# Reshaping a minibinder for a Vibrio response regulator

A helical leucine, ringed by binder side chains, is the landmark of this site on a Vibrio two-component response regulator. The binder is a helical miniprotein of 87 residues.

Target sequence: MKKFNILVFDDHPLVGVAIKATLSLMSCVDSISSVYSFRSALDVIKNKNINFVILDINLSDGDGYDFYRRIKSHGYQGKVLFYSAEESSLYSKLAFKSGADGYVCKSEHQEILRDAVEGISNGYTFFKFKSDKSGYENEEQVTLSNREAMVMSHLLNGKTNKDIGQLLKISDKTVSTYKKRLFDKYSVNNLVELIKVVNV

Starting binder: MNRELLRRAKAKFRTASDPEARLEALMEIVGLYLLEMMETGGDPAVRRVYERYAARLERMLASGDASSEELERLFASFQADVRRAEQ

Here is the predicted structure of the unmutated complex.
Amino acid sequence: MKKFNILVFDDHPLVGVAIKATLSLMSCVDSISSVYSFRSALDVIKNKNINFVILDINLSDGDGYDFYRRIKSHGYQGKVLFYSAEESSLYSKLAFKSGADGYVCKSEHQEILRDAVEGISNGYTFFKFKSDKSGYENEEQVTLSNREAMVMSHLLNGKTNKDIGQLLKISDKTVSTYKKRLFDKYSVNNLVELIKVVNV
Amino acid sequence: MNRELLRRAKAKFRTASDPEARLEALMEIVGLYLLEMMETGGDPAVRRVYERYAARLERMLASGDASSEELERLFASFQADVRRAEQ
């Protein structure tokens, strides 16, 4: 059974402690560390075996996306979940485009945070999107596997099936299979529709 | 589950013998209330109570100065102030 050493980076200490408490009973969690600054977060990542980061977007030292890019450039290969007060689906789409594994809003029920951590620990991703099927507009959480999320990110960056296959070391046929799964999960029929749903 | 997490945090506070563990438990209690407020929205008066106590606990964490007696008084006043604000 895979267990995760989780780093929580939120510059509000009590929020970090509460997140730690919310997640501490989960079977997929081995350890949880809370940090409150870029320097402390980088130190813990360098000195501990962290394989899952929960990250606020709005940090007093800067932008959570900038922190994510920095740890990736220094070789971090673990999971990343954004957990933020920002409710807009735009932030979920930006997290997705950045290569993160998920986005959860702090305004959602605390069970949603646990569901996201559980899903991501099992190889899924966790993102919001808008759907207007049946004449209603609503936001639903879409769960993607890591492969599905990587394919989605490359599609949004204009990569062809061939390019994606080379980047991920999979066949064009396998890329098409992932694309079909994405279309099904977002309730769309083609790439243009997918881009429209995700980019709004 | 949120009720269970709160029950466990309160039990930790009651049973911990060292002030650092008691501070951590009290931070957990107030932090769980803060997260619930973010989830549901809430009364501004109740929000001010949570924020006031959060600021106090953050200062105690930063200074490292906390006695069990001070933490007991703080927990009791937190509970009283929350009840008062909810009326």

That leucine is target L14, and the binder's second helix supplies most of the contacts with it and its surroundings. Every structure and outcome here is computed, not measured in an assay. Each mutant is made from, and compared with, the best design so far, called the parent.

## E28→V

Problem: Is E28→V predicted to be affinity-enhancing, affinity-reducing or neutral?

Solution: Affinity-reducing, by prediction. Binder E28, in helix 2, lies against target V17 and A21, whereas the mutant has no reliable placement. Valine may be too short to replace glutamate there. The parent stays.

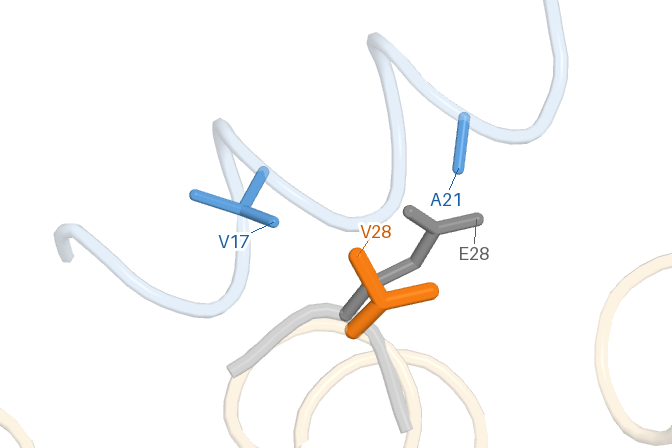
E28→V beside target V17 and A21, with the old side chain gray, the new one orange and target residues blue. Each close-up shows one of several predicted models, with close polar atoms joined by dashes; only those that persist from model to model count as bonds in the text.

## L34→I

Problem: Which is expected to bind more tightly, the L34→I mutant or its parent?

Solution: The prediction favors the mutant, which becomes the parent. Both side chains touch target L14 from helix 2, while binder E58 loses its contact with that leucine. Isoleucine may fit better, but the contacts alone don't explain the gain.

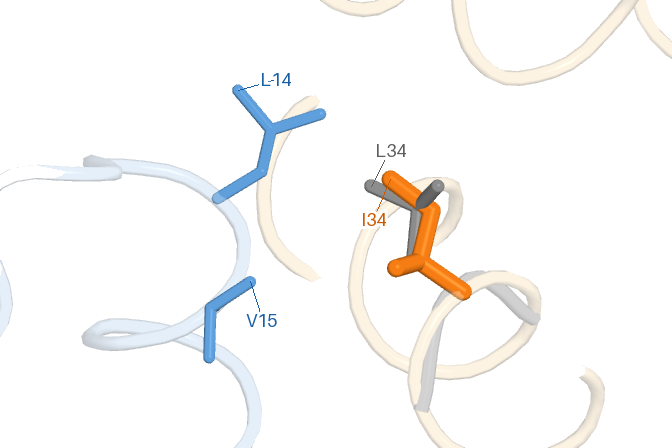
L34→I with target L14 and V15.

## R8→Q + L35→I

Problem: Does R8→Q + L35→I loosen the binder's modelled hold?

Solution: Yes, greatly, so neither swap is kept. In the parent, R8 in helix 1 meets target L25, and L35 in helix 2 meets target A18 and I19. The mutant cannot be placed confidently, and either swap could be responsible.

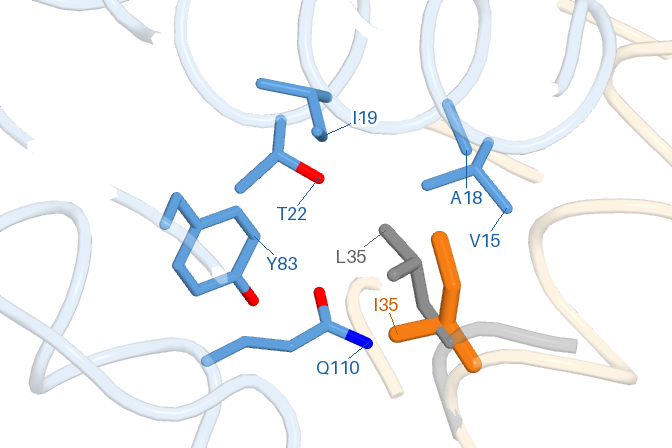
L35→I laid onto the parent's pose, near target A18, I19 and Y83.

## G31→V + L32→T

Problem: Is predicted binding gained or reduced with G31→V + L32→T?

Solution: Sharply reduced, and the parent stands. In its second helix, G31 grazes target L14 and A18, and L32 rests on that same alanine. The mutant finds no convincing pose. Valine may crowd the interface, or threonine may give up useful nonpolar surface.

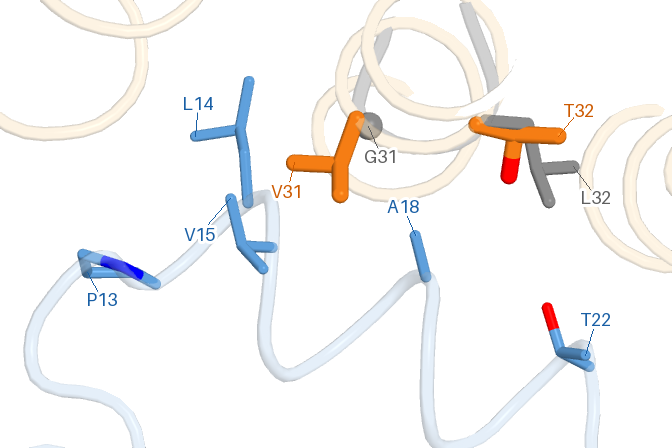
G31→V + L32→T overlaid on the parent's pose, with target L14, V15 and A18.

## L32→K + L35→P

Problem: How would you classify the computed effect of L32→K + L35→P on affinity?

Solution: Strongly reducing, so both swaps are dropped. These helix 2 leucines cover target A18, with binder L35 also reaching target I19. Without them the pose is uncertain. Proline can break a helix and lysine brings charge to a nonpolar patch, so either might be the cause.

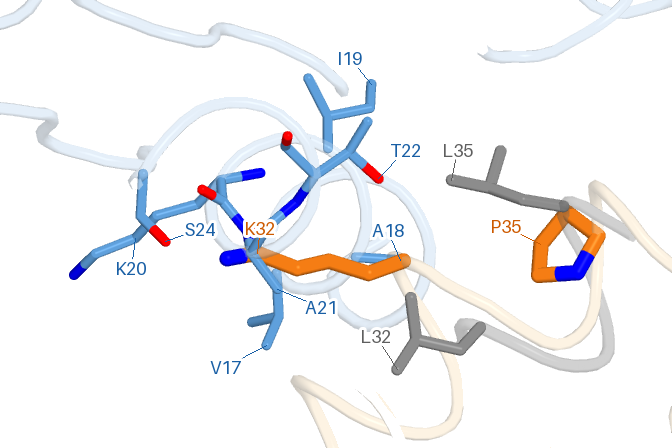
L32→K + L35→P superimposed on the parent's pose, near target A18, I19 and A21.

## E58→Q

Problem: Between the E58→Q mutant and its parent, which is the tighter predicted binder?

Solution: The parent, which is retained. Its E58, in helix 3, touches target P13. Glutamine also reaches target L14, and binder E51 gains a hydrogen bond to target H12. However, binder I34 loses target L14, which may outweigh those additions.

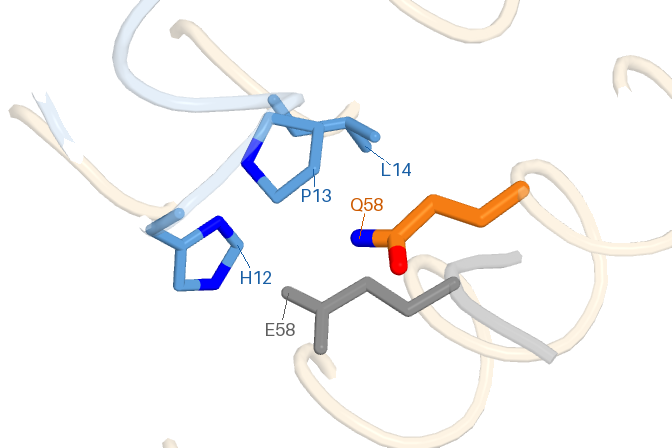
E58→Q with target H12, P13 and L14.

## E39→Q

Problem: Does E39→Q weaken the predicted hold?

Solution: No, it is about the same, and the parent stays. Binder E39, in helix 2, touches and hydrogen-bonds to target H109. Glutamine lies along target S107, E108 and H109 and bonds to the E108 backbone. One polar arrangement apparently substitutes for another.

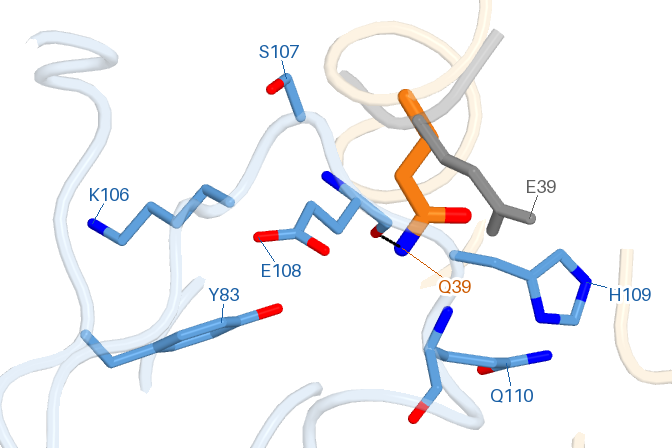
E39→Q beside target S107, E108 and H109.

## N2→D + V30→S

Problem: Does modelled binding rise or fall with N2→D + V30→S?

Solution: It falls steeply, and the pair is discarded. Binder N2, in a loop, only brushes target R114, while V30 in helix 2 presses on target L14. The mutant has no dependable pose. A polar serine beside that leucine is a plausible cause, though it is not tested alone.

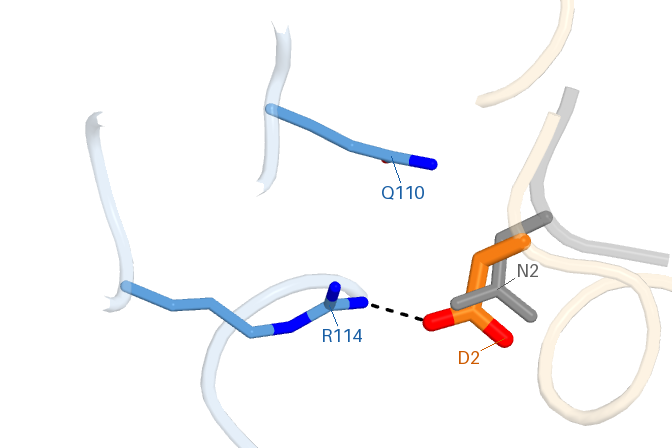
N2→D with target Q110 and R114.

## M38→V

Problem: Would you expect M38→V to enhance affinity, reduce it or leave it alone?

Solution: Predicted affinity is greatly reduced, so the parent remains. Binder M38 extends from helix 2 to target K106, but the valine mutant lacks a trustworthy placement. A short, branched side chain probably cannot span that gap.

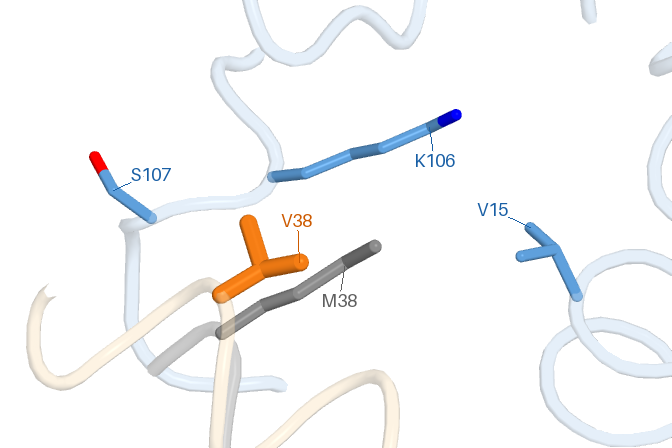
M38→V with target V15, K106 and S107.

## D18→T + M38→Y

Problem: Which binds more tightly in the model, D18→T + M38→Y or the parent?

Solution: The mutant, and both swaps carry forward. Binder Y38 keeps methionine's contact with target K106, while binder loop position 18 has no lasting target contact before or after. An aromatic ring against lysine's hydrocarbon stem could explain the gain, but neither swap is isolated.

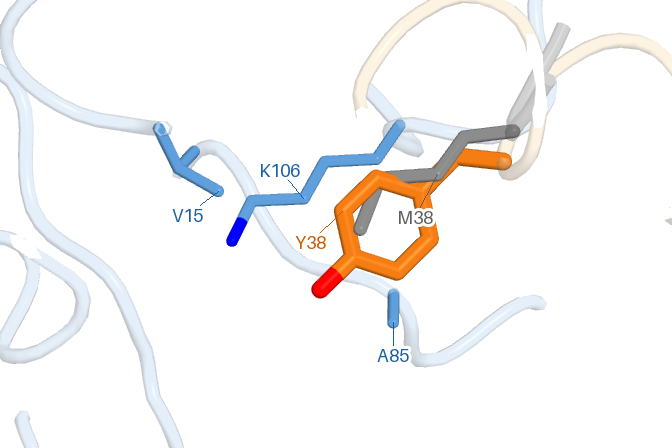
M38→Y with target V15, A85 and K106.

## L35→M

Problem: Is the computed hold any weaker with L35→M?

Solution: Yes, so leucine stays. Binder L35 now sits against target A18 and Q110, and methionine adds target I19 and Y83. That wider reach doesn't explain the loss. Perhaps the flexible methionine fits less snugly.

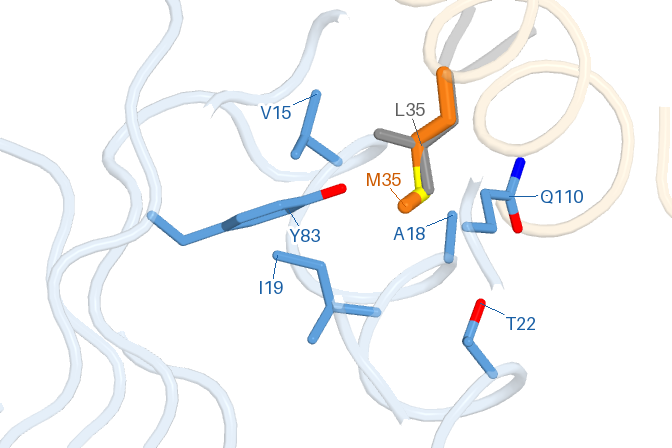
L35→M among target A18, I19, Y83 and Q110.

## N2→D + A54→S

Problem: Is binding predicted to be gained or lost with N2→D + A54→S?

Solution: Gained, making this mutant the parent. Binder N2 only skims target Q110 and R114, whereas aspartate forms a salt bridge with that arginine. In helix 3, A54 lightly touches target H12 and L14, and serine brushes only the leucine.

The charge pair is an appealing explanation, although serine may contribute. The result also suggests that V30→S drives the earlier loss involving N2→D.

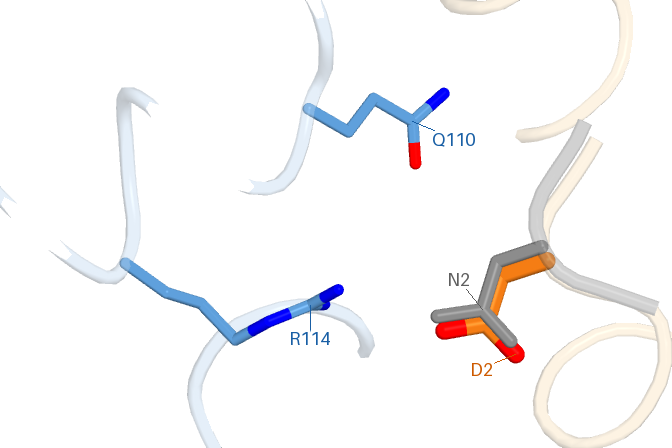
N2→D beside target Q110 and R114.

## D43→S + A66→Y

Problem: Is the modelled effect of D43→S + A66→Y on affinity enhancing, reducing or neutral?

Solution: Roughly neutral, and the parent is kept. Both positions lie in binder loops, and neither the old nor the new side chains engage the target consistently, which probably explains why little changes.

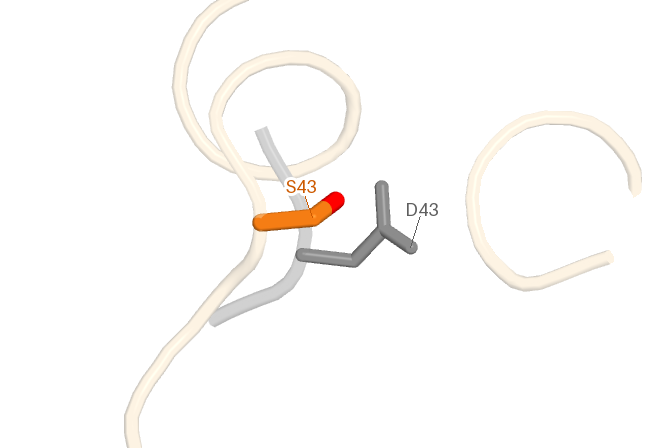
D43→S, with no target residue close enough to draw.

## L32→Y + L57→F

Problem: Compare L32→Y + L57→F with the parent: which is predicted to bind more tightly?

Solution: The parent, by a wide margin, so it stays. Its L32 contacts target A18, and its L57, in helix 3, contacts target L14. The mutant yields no credible pose. Either aromatic ring may be too bulky for the space a leucine fills.

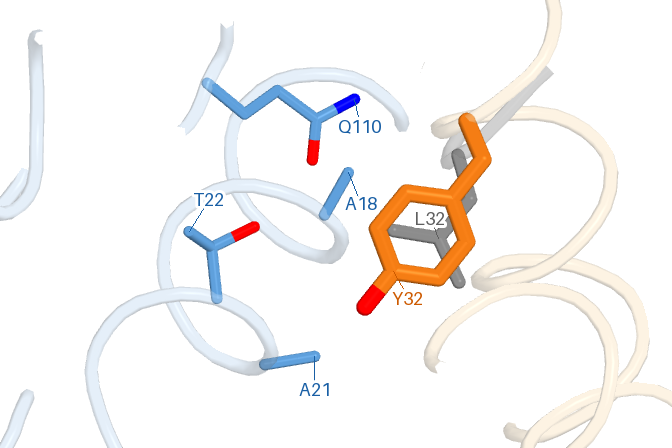
L32→Y near target A18, A21 and T22.

## Y38→R

Problem: Does Y38→R reduce the binder's expected grip?

Solution: Yes, severely, and tyrosine is retained. Binder Y38 leans on target A85 and K106, whereas arginine puts a positive charge near that lysine. Repulsion is the likely cause. Taken with methionine and valine, this suggests the position needs reach without positive charge.

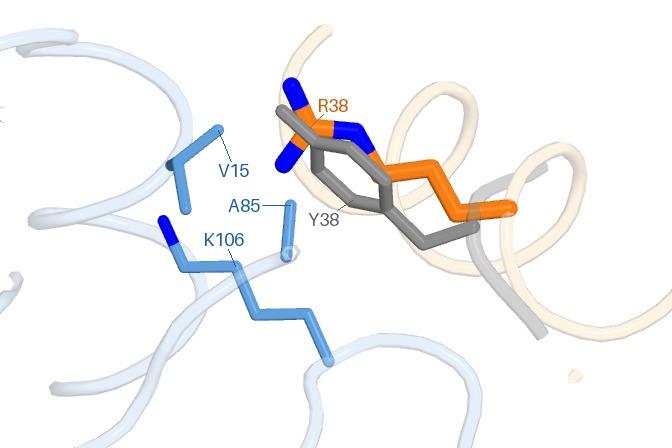
Y38→R with target V15, A85 and K106.

## A66→Y

Problem: Is computed binding gained or reduced with A66→Y alone?

Solution: Neither; it is essentially unchanged, and the swap is not adopted. This binder loop position makes no persistent target contact as alanine or tyrosine, so the ring presumably has nothing to add.

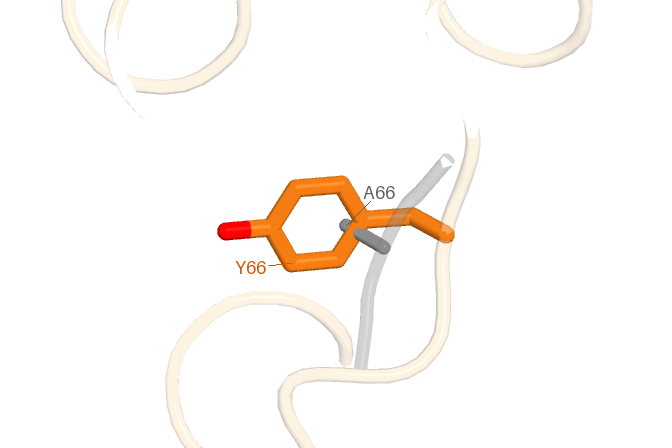
A66→Y, with no target residue within drawing range.

## What this target wants from a binder

The best design carries N2→D + D18→T + L34→I + M38→Y + A54→S. It is predicted to bind far better than the start, with a confidently modelled interface.

Final binder: MDRELLRRAKAKFRTASTPEARLEALMEIVGLYILEMYETGGDPAVRRVYERYSARLERMLASGDASSEELERLFASFQADVRRAEQ

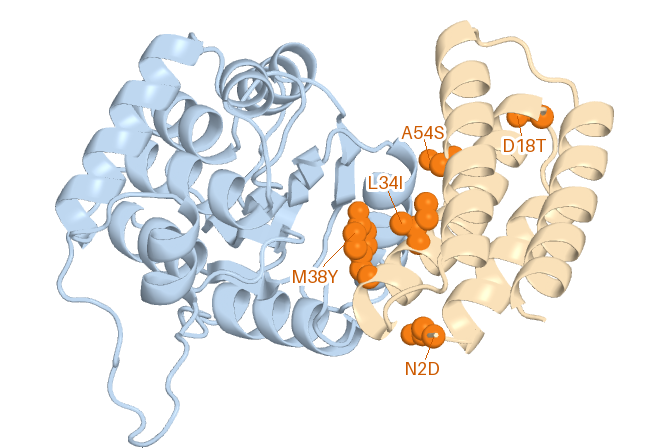
The whole final complex, with the target pale blue, the binder pale orange and side chains that differ from the start as orange spheres.

The predictions favor a closely fitted nonpolar face. Binder M27, V30, I34 and L57 surround target L14, with isoleucine preferred to leucine at position 34. Binder L32 and L35 cover target A18, with leucine preferred to methionine at 35. Helix 1 extends this face, with L5 on target T22 and R8 on target L25.

Around that core, the predictions favor a large, uncharged side chain at binder position 38, against target A85 and K106, and probably an acid at binder position 2, facing target R114. Elsewhere on the binder, glutamate beats valine at 28 and glutamine at 58, while 39 accepts glutamate or glutamine. The loop swaps at 43 and 66 matter little.

The predictions argue against a short or positive side chain at binder position 38. They also disfavor polar, helix-breaking or bulkier replacements in the nonpolar face, including at binder G31, although that evidence comes from paired swaps.